# Fitting a helical minibinder to ribosome-recycling factor

The chemical problem at this site is that aromatic and greasy side chains sit among polar and charged ones, spread over loops, strands and helices. A binder has to cover the nonpolar patches without depriving the neighbouring polar groups of water or a partner. The target is ribosome-recycling factor from Verrucomicrobiota, and the binder is a 64-residue miniprotein. All the structures and binding effects here came from computation, and none was measured.

Target sequence: MSAEEILFEAEVTMDKSVDYMIHEFSSVRTGKASPALVENVDVEAYGSSMKLKQLALITTPEPRLLVVQPFDASTVRDIERALKESKIGIQPLVDGKLIRLPIPELSEERRKDLVKSLKQMAEEARVRVRANRRSAMEDAKKMEKAGEATEDQLRDMEAEIQKLTDRFVKSIDEHLERKDAEVMKV

Starting binder: QEFPVSLEEFEEEYRGFIDLIEEYKEKLKSAGGEEAEQIRRIIRVLENGLPMFLEHFIRWLRSQ

Predicted complex (target, then binder):
């Protein structure tokens, strides 16, 4: 495995570890209205399954209100049905051409539980990124011991692996801060 | 607190709509009957969405 392959694999693996955390964060409902809550709901329309964001403009005119404006008024009932059958747990209210989704406020106890869960998810991601760093450092040291890299090349590789690690840990911290603020803002 | 739209997010969504419209137009070339009619309806809906995205984006820009 070349130095370039070690660095590339480390970056890919660290990116996957962070992406997994971001996916877990997206499953955490915060009480703040966001298009992300509904944009990927599958809607059966025109004999096809399409994502809600392909059929409607989704806006948040107020912190606890989502508004869905269909591009074609003929799909209002299809969209309403899809929202009712989805697991969002919010009853859609049809208002002429618009569909309103009132988002219930979270209790203080529920907010604390969500923040605790977010922090646990972030720590798990940091652990995965640090394990990826350790694996990449071990591979780089093996290259140097096998005579495939000089001591100076090993030092350069270790510096690059650490830069990757720092970048991905910073990304974890930034996503956690953003999601935590989202939970606490409402 | 408005829908969080950045220029980057808007461009990605807009490009996604353009790409999807072209994909359906390509499928339409080999489709017939009921399938062709369903595809035409989908294209119409997507094309209706473009001016709605643009209008929303213009309002967002003016609010900056």
């Amino acid at each position: 495995m070349s130095a370039e392959e070690i660095l590339f694999e480390a970056e890919v693996t660290m990116d996957k570890s962070v992406d997994y955390m971001i996916h877990e964060f997206s499953s955490v409902r915060t009480g703040k209205a966001s298009p992300a809550l509904v944009e990927n709901v599958d809607v059966e329309a025109y004999g096809s399954s399409m994502k809600l964001k392909q059929l409607a403009l989704i806006t948040t005119p107020e912190p606890r209100l989502l508004v869905v404006q269909p591009f074609d008024a003929s799909t209002v009932r299809d969209i309403e049905r899809a929202l009712k059958e989805s697991k969002i747990g919010i009853q859609p209210l049809v208002d002429g051409k618009l569909i309103r989704l009132p988002i219930p406020e979270l209790s203080e106890e529920r907010r604390k539980d969500l923040v605790k869960s977010l922090k646990q998810m972030a720590e798990e991601a940091r652990v995965r990124v640090r394990a990826n760093r350790r694996s990449a450092m071990e591979d780089a040291k093996k290259m140097e011991k096998a005579g495939e890299a000089t001591e100076d090349q090993l030092r350069d590789m270790e510096a690059e692996i650490q830069k990757l690690t720092d970048r991905f840990v910073k990304s974890i911290d930034e996503h956690l801060e953003r999601k935590d603020a989202e939970v606490m803002k409402v | 607190q408005e829908f969080p739209v950045s220029l980057e997010e808007f461009e990605e969504e807009y490009r996604g709509f353009i790409d999807l419209i072209e994909e359906y137009k390509e499928k339409l070339k080999s489709a017939g009957g009921e399938e062709a009619e369903q595809i035409r309806r989908i294209i119409r809906v997507l094309e209706n969405g473009l001016p709605m995205f643009l209008e929303h984006f213009i309002r967002w820009l003016r609010s900056q």

In the starting model, the binder's first helix laid Phe17 and Leu20 against target Gln54, with Phe17 also reaching target Phe71. On the second helix, Gln38, Arg41, Ile42 and Val45 gathered around target Tyr46. Farther along, Met52 and Phe53 met target Phe71, while Phe53 and His56 touched target Leu57. Each mutant was built on the current lead and compared with it.

## 1. F3V, M52T and F53Y

Once F3V, M52T and F53Y were introduced, the predicted interaction weakened, and the starting design stayed the current lead. Binder Phe3 had only grazed target Pro35 and Ile58, but Met52 had rested on target Gln69 and Phe71, and Phe53 on Leu57 and Phe71. The mutant could not be placed reliably on the target. A short threonine and an added hydroxyl may have suited this greasy patch poorly, though the edits weren't tested separately.

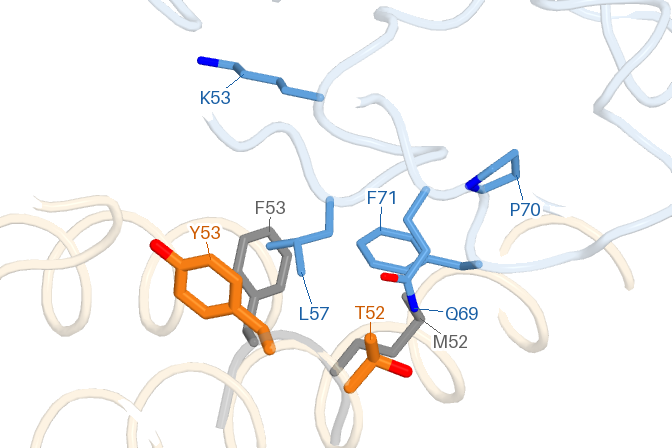
M52T and F53Y near target Leu57, Gln69 and Phe71, with old side chains in gray, new ones in orange and target residues in blue. Only one of the repeated predictions is pictured each time, with dashes for its possible hydrogen bonds; the text goes by what most predictions agree on, which may be fewer bonds.

## 2. R41K

I'd call R41K a winner for predicted binding, and it became the current lead. On the second helix, Lys41 leaned on target Tyr46 just as arginine had. The gain appeared a turn away, where binder Arg44 formed a salt bridge with target Asp72. Lysine keeps the charge and a hydrocarbon stem with a smaller tip, which perhaps let the helix settle differently.

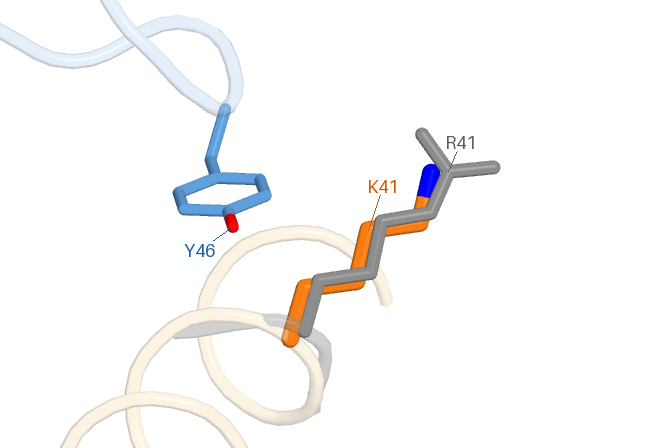
R41K beside target Tyr46.

## 3. E13N

The note on E13N was that it made modelled binding far worse, so it was dropped. Binder Glu13, on the first helix, had no consistent contact with the target, yet the mutant gave no trustworthy bound structure. The contacts don't explain this. Asparagine is less comfortable in helices than glutamate, but that is only a possible cause.

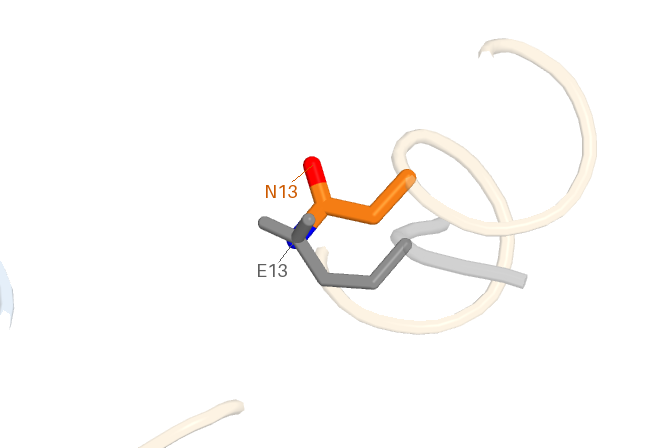
E13N, with no target residue near enough to be drawn.

## 4. E2L

With E2L in place, the computed interaction weakened, and the lead was unchanged. Binder Glu2, in the N-terminal loop, had lain against target Thr60, whereas leucine only brushed it. The salt bridge from binder Arg44 to target Asp72 also disappeared, suggesting that a change at this end could shift the whole binder.

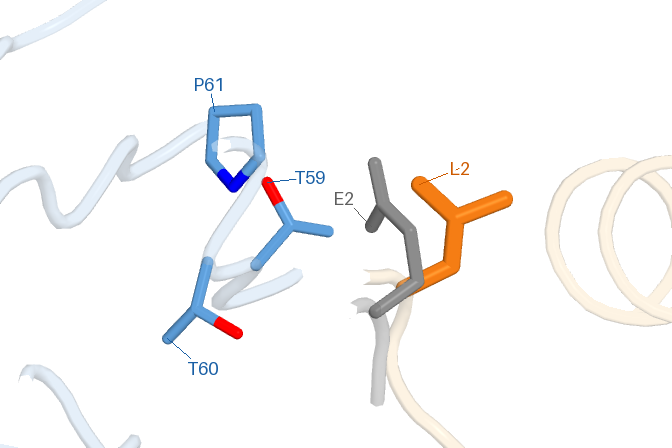
E2L near target Thr59, Thr60 and Pro61.

## 5. Q1S

I'd rate Q1S about neutral for predicted binding, and it wasn't carried forward. Binder Gln1 had skimmed target Thr60 and Pro61, and the shorter serine made no lasting contact. So light a touch from the end of the chain apparently contributed little.

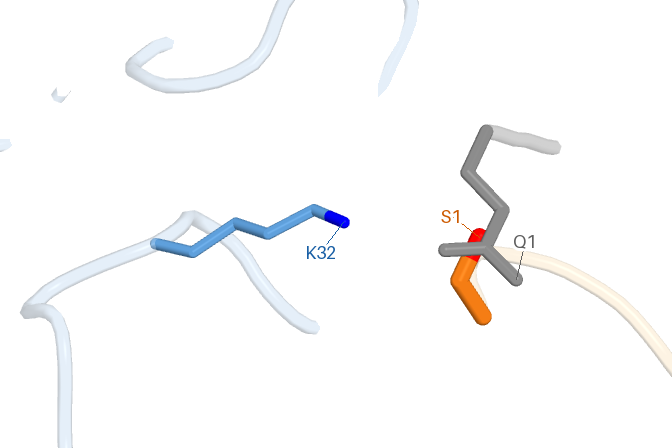
Q1S near target Lys32, with the old binder laid onto the new pose.

## 6. L20N

L20N went down as making the binder's expected grip worse, and was set aside. Leu20, on the first helix, had sat against target Gln54. Asparagine scarcely reached it, and the Arg44 bridge to target Asp72 was lost. Pairing amide with amide might look attractive, but leucine probably served better by covering the glutamine's hydrocarbon portion.

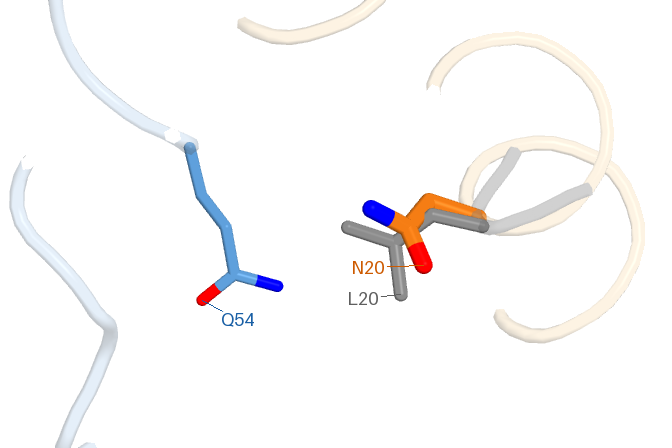
L20N beside target Gln54.

## 7. E2V, F17W and R44M

Once E2V, F17W and R44M went in, the predicted interaction weakened sharply, and none was kept. In the current lead, binder Glu2 met target Thr60, Phe17 met Phe71, and Arg44 paired with Asp72. The mutant had no dependable docked arrangement. Methionine cannot form a salt bridge and tryptophan needs more room than phenylalanine, but the blame can't be assigned to any one edit.

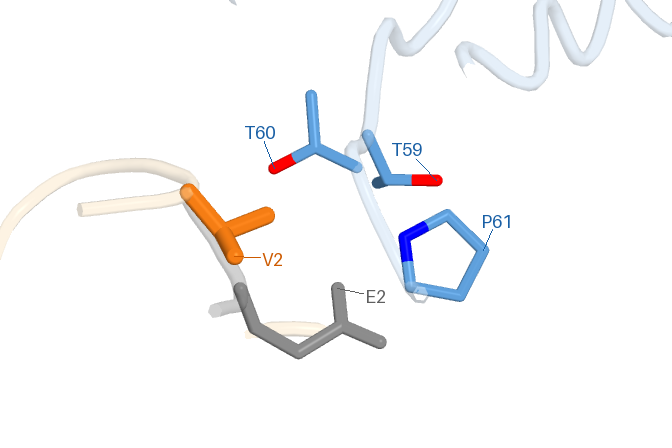
E2V near target Thr59, Thr60 and Pro61.

## 8. E2R

I'd count E2R a loser for modelled binding, so Glu2 stayed. Arginine only grazed target Thr60 and Pro61, and binder Arg44 again lost its pairing with target Asp72. A hydrophobic and a positive replacement had now behaved alike, so I'd infer that glutamate's shape or charge helped position this loop.

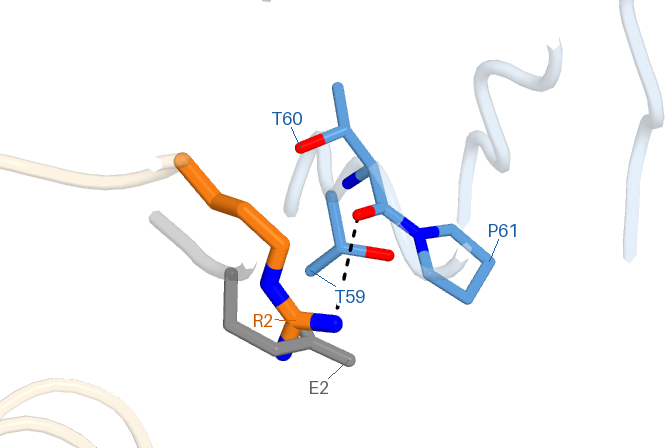
E2R near target Thr59, Thr60 and Pro61.

## 9. Q38V

The entry for Q38V was that it worsened predicted binding, and the lead held. Binder Gln38, on the second helix, had rested against Tyr46 in a target loop. With valine, the placement of the binder became uncertain. Valine branches right next to the backbone and has no polar group, and either feature could have mattered.

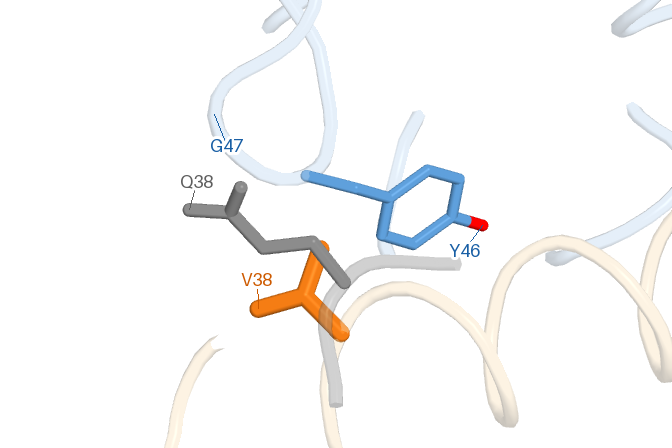
Q38V near target Tyr46 and Gly47.

## 10. Q38N

After Q38N was introduced, the computed interaction strengthened, and this mutant became the current lead. Asn38 kept glutamine's contact with target Tyr46 and added a hydrogen bond to that residue's backbone. Loops often leave backbone groups available, and an amide on a stem one carbon shorter seems to have reached this one better.

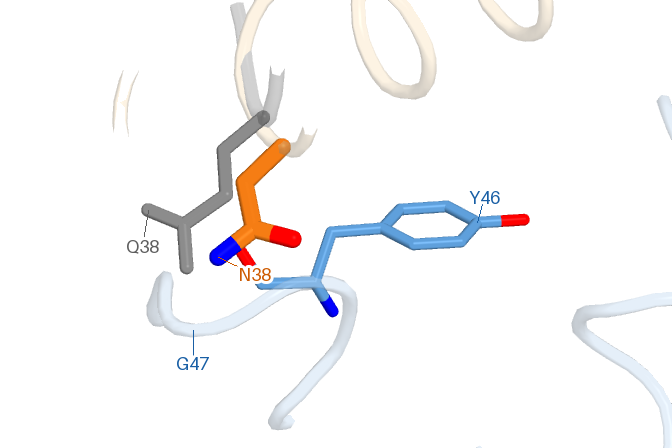
Q38N near target Tyr46 and Gly47.

## 11. N38L

I'd call N38L a heavy loser for predicted binding, and Asn38 was retained. Asparagine had both touched target Tyr46 and hydrogen-bonded to its backbone, while the leucine mutant yielded no credible complex. Leucine is roughly similar in shape, but its side chain cannot hydrogen-bond. Together with the valine result, that suggested a need for polarity here.

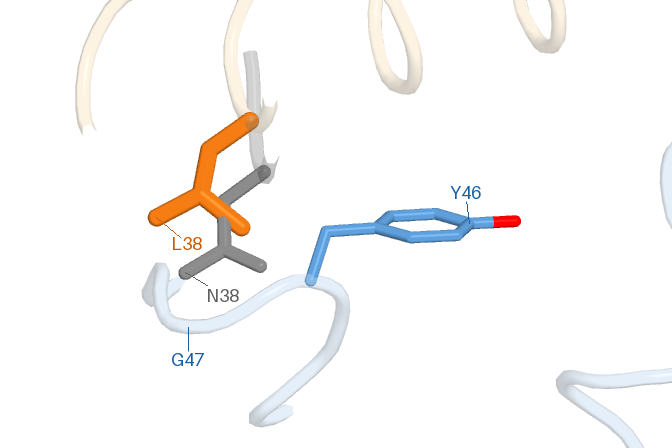
N38L near target Tyr46 and Gly47.

## 12. Q1N, L46M and M52V

The verdict on Q1N, L46M and M52V was far poorer modelled binding, so the lead stood. Binder Asn1, like Gln1, made only glancing contacts. On the second helix, Leu46 had pressed on target Gln54, but methionine merely brushed Met50 and Gln54. Val52 kept target Phe71 and exchanged Gln69 for Leu57.

Elsewhere, binder Arg44 lost target Asp72, Val45 lost Leu55, and Asn48 lost Phe71. The second helix appeared to have become less well seated, though no edit was isolated as the cause.

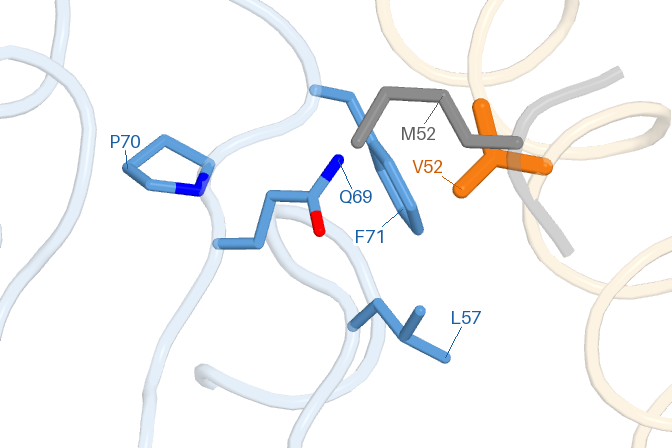
M52V near target Leu57, Gln69, Pro70 and Phe71.

## 13. N38F, R44K and L46V

With N38F, R44K and L46V added, the expected interaction weakened greatly, and all were discarded. Binder Asn38 had hydrogen-bonded to target Tyr46, Arg44 had bridged to Asp72, and Leu46 had met Gln54. No convincing bound model emerged. Phenylalanine fitted the pattern of nonpolar residues faring poorly at position 38, but the shorter reach of lysine or valine could also have contributed.

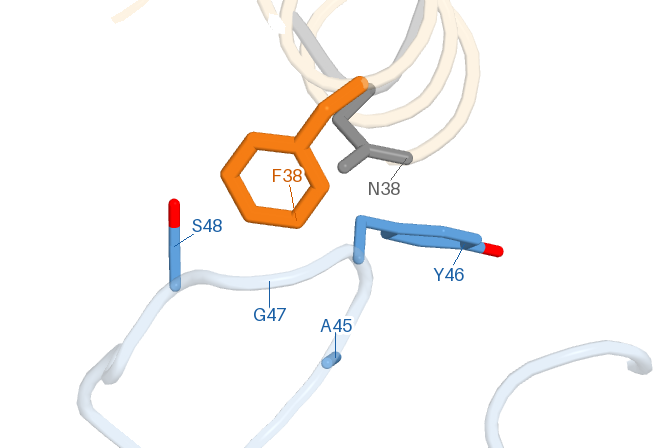
N38F near target Ala45, Tyr46, Gly47 and Ser48, with the mutant laid onto the earlier design's pose.

## 14. F53L

I'd put F53L down as a winner for predicted binding, and it took over as the current lead. By this stage, binder Phe53 on the second helix was only skimming target Leu57. Leucine instead settled against target Phe71. A smaller side chain that was still greasy plausibly fitted beside that ring more easily.

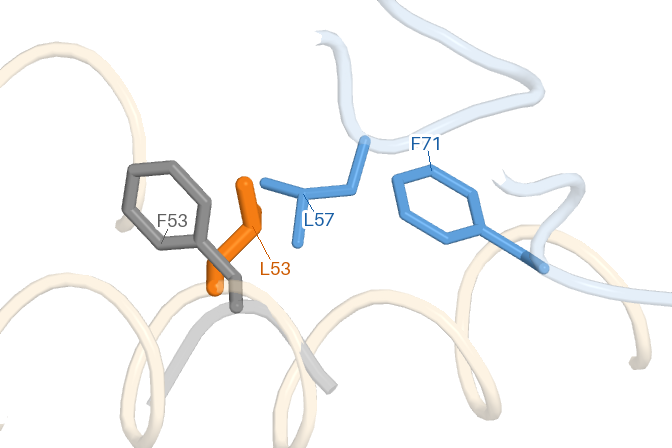
F53L near target Leu57 and Phe71.

## 15. F3Y, E13N and F17I

The note on F3Y, E13N and F17I was that they improved computed binding, and all were carried forward in the new lead. All lay on the binder's first helix. Phe3 had rested on target Pro35, whereas Tyr3 grazed Thr60. Asn13 lightly touched target Lys53, where glutamate had made no regular contact. Ile17 kept target Gln54 but gave up Phe71.

Binder Val45 moved from target Tyr46 and Leu55 to Thr75, and the backbone of binder Gln1 lost a hydrogen bond to target Thr60. These contacts don't readily explain the gain, and no single edit can claim it. E13N had been very damaging alone in an earlier lead, so its effect seems to have depended on context.

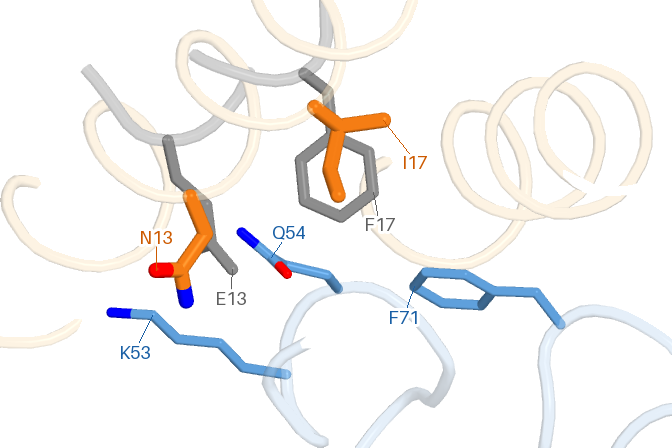
F17I and E13N near target Lys53, Gln54 and Phe71.

## 16. Y3N, E9D and I17Y

Once Y3N, E9D and I17Y were introduced, the predicted interaction weakened, and the lead remained. Binder Asn3 lost tyrosine's faint contact with target Thr60, while Asp9 escaped the like-charge approach that Glu9 made to target Glu39. Tyr17 kept target Gln54, added Lys53 and Phe71, and hydrogen-bonded to the Lys53 backbone. Binder Val45 also reached target Phe71.

The contacts looked richer, so they don't account for the loss. Asparagine and aspartate might have unsettled the first helix, but that went untested.

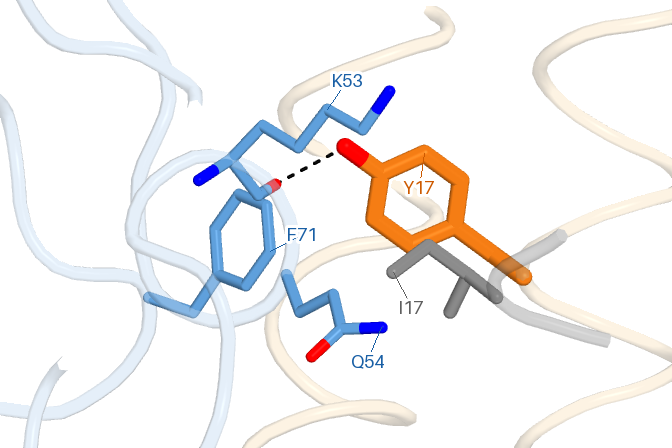
I17Y near target Lys53, Gln54 and Phe71.

## The final design and the target's preferences

The best design overall was mutant 15, carrying F3Y, E13N, F17I, Q38N, R41K and F53L. It was predicted to bind far better than the starting design, with a confidently modelled interface.

Final binder: QEYPVSLEEFEENYRGIIDLIEEYKEKLKSAGGEEAENIRKIIRVLENGLPMLLEHFIRWLRSQ

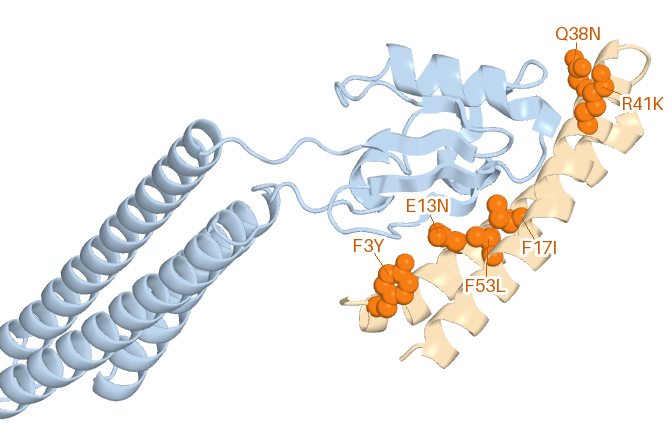
The whole final complex, with the target in pale blue, the binder in pale orange and side chains that differ from the start as orange spheres.

Around target Tyr46, the predictions favored a small amide at binder position 38 and lysine at 41, alongside Ile42. Asn38 still touched Tyr46 in the final model, although its backbone hydrogen bond was no longer evident. Target Asp72 was served by a salt bridge from Arg44 and a hydrogen bond from Asn48, and that bridge vanished in several mutants predicted to bind worse. Binder Tyr24 hydrogen-bonded to target Ser48, but was never varied.

The nonpolar contacts favored medium-sized, greasy side chains: binder Ile17 and Leu20 on target Gln54, Ile42 and Leu46 on Met50, and Met52 and Leu53 on Phe71. Of these, only Leu20 and Leu53 were supported by single edits. Binder Val45 against target Asp72 and Thr75, and His56 against Leu57 and Thr59, filled out the interface.

On these predictions, I'd avoid nonpolar residues at binder position 38, asparagine at 20, and leucine or arginine in place of Glu2. I'd also be wary of larger aromatics at 17 and shorter side chains at 52, though those appeared only in combined edits.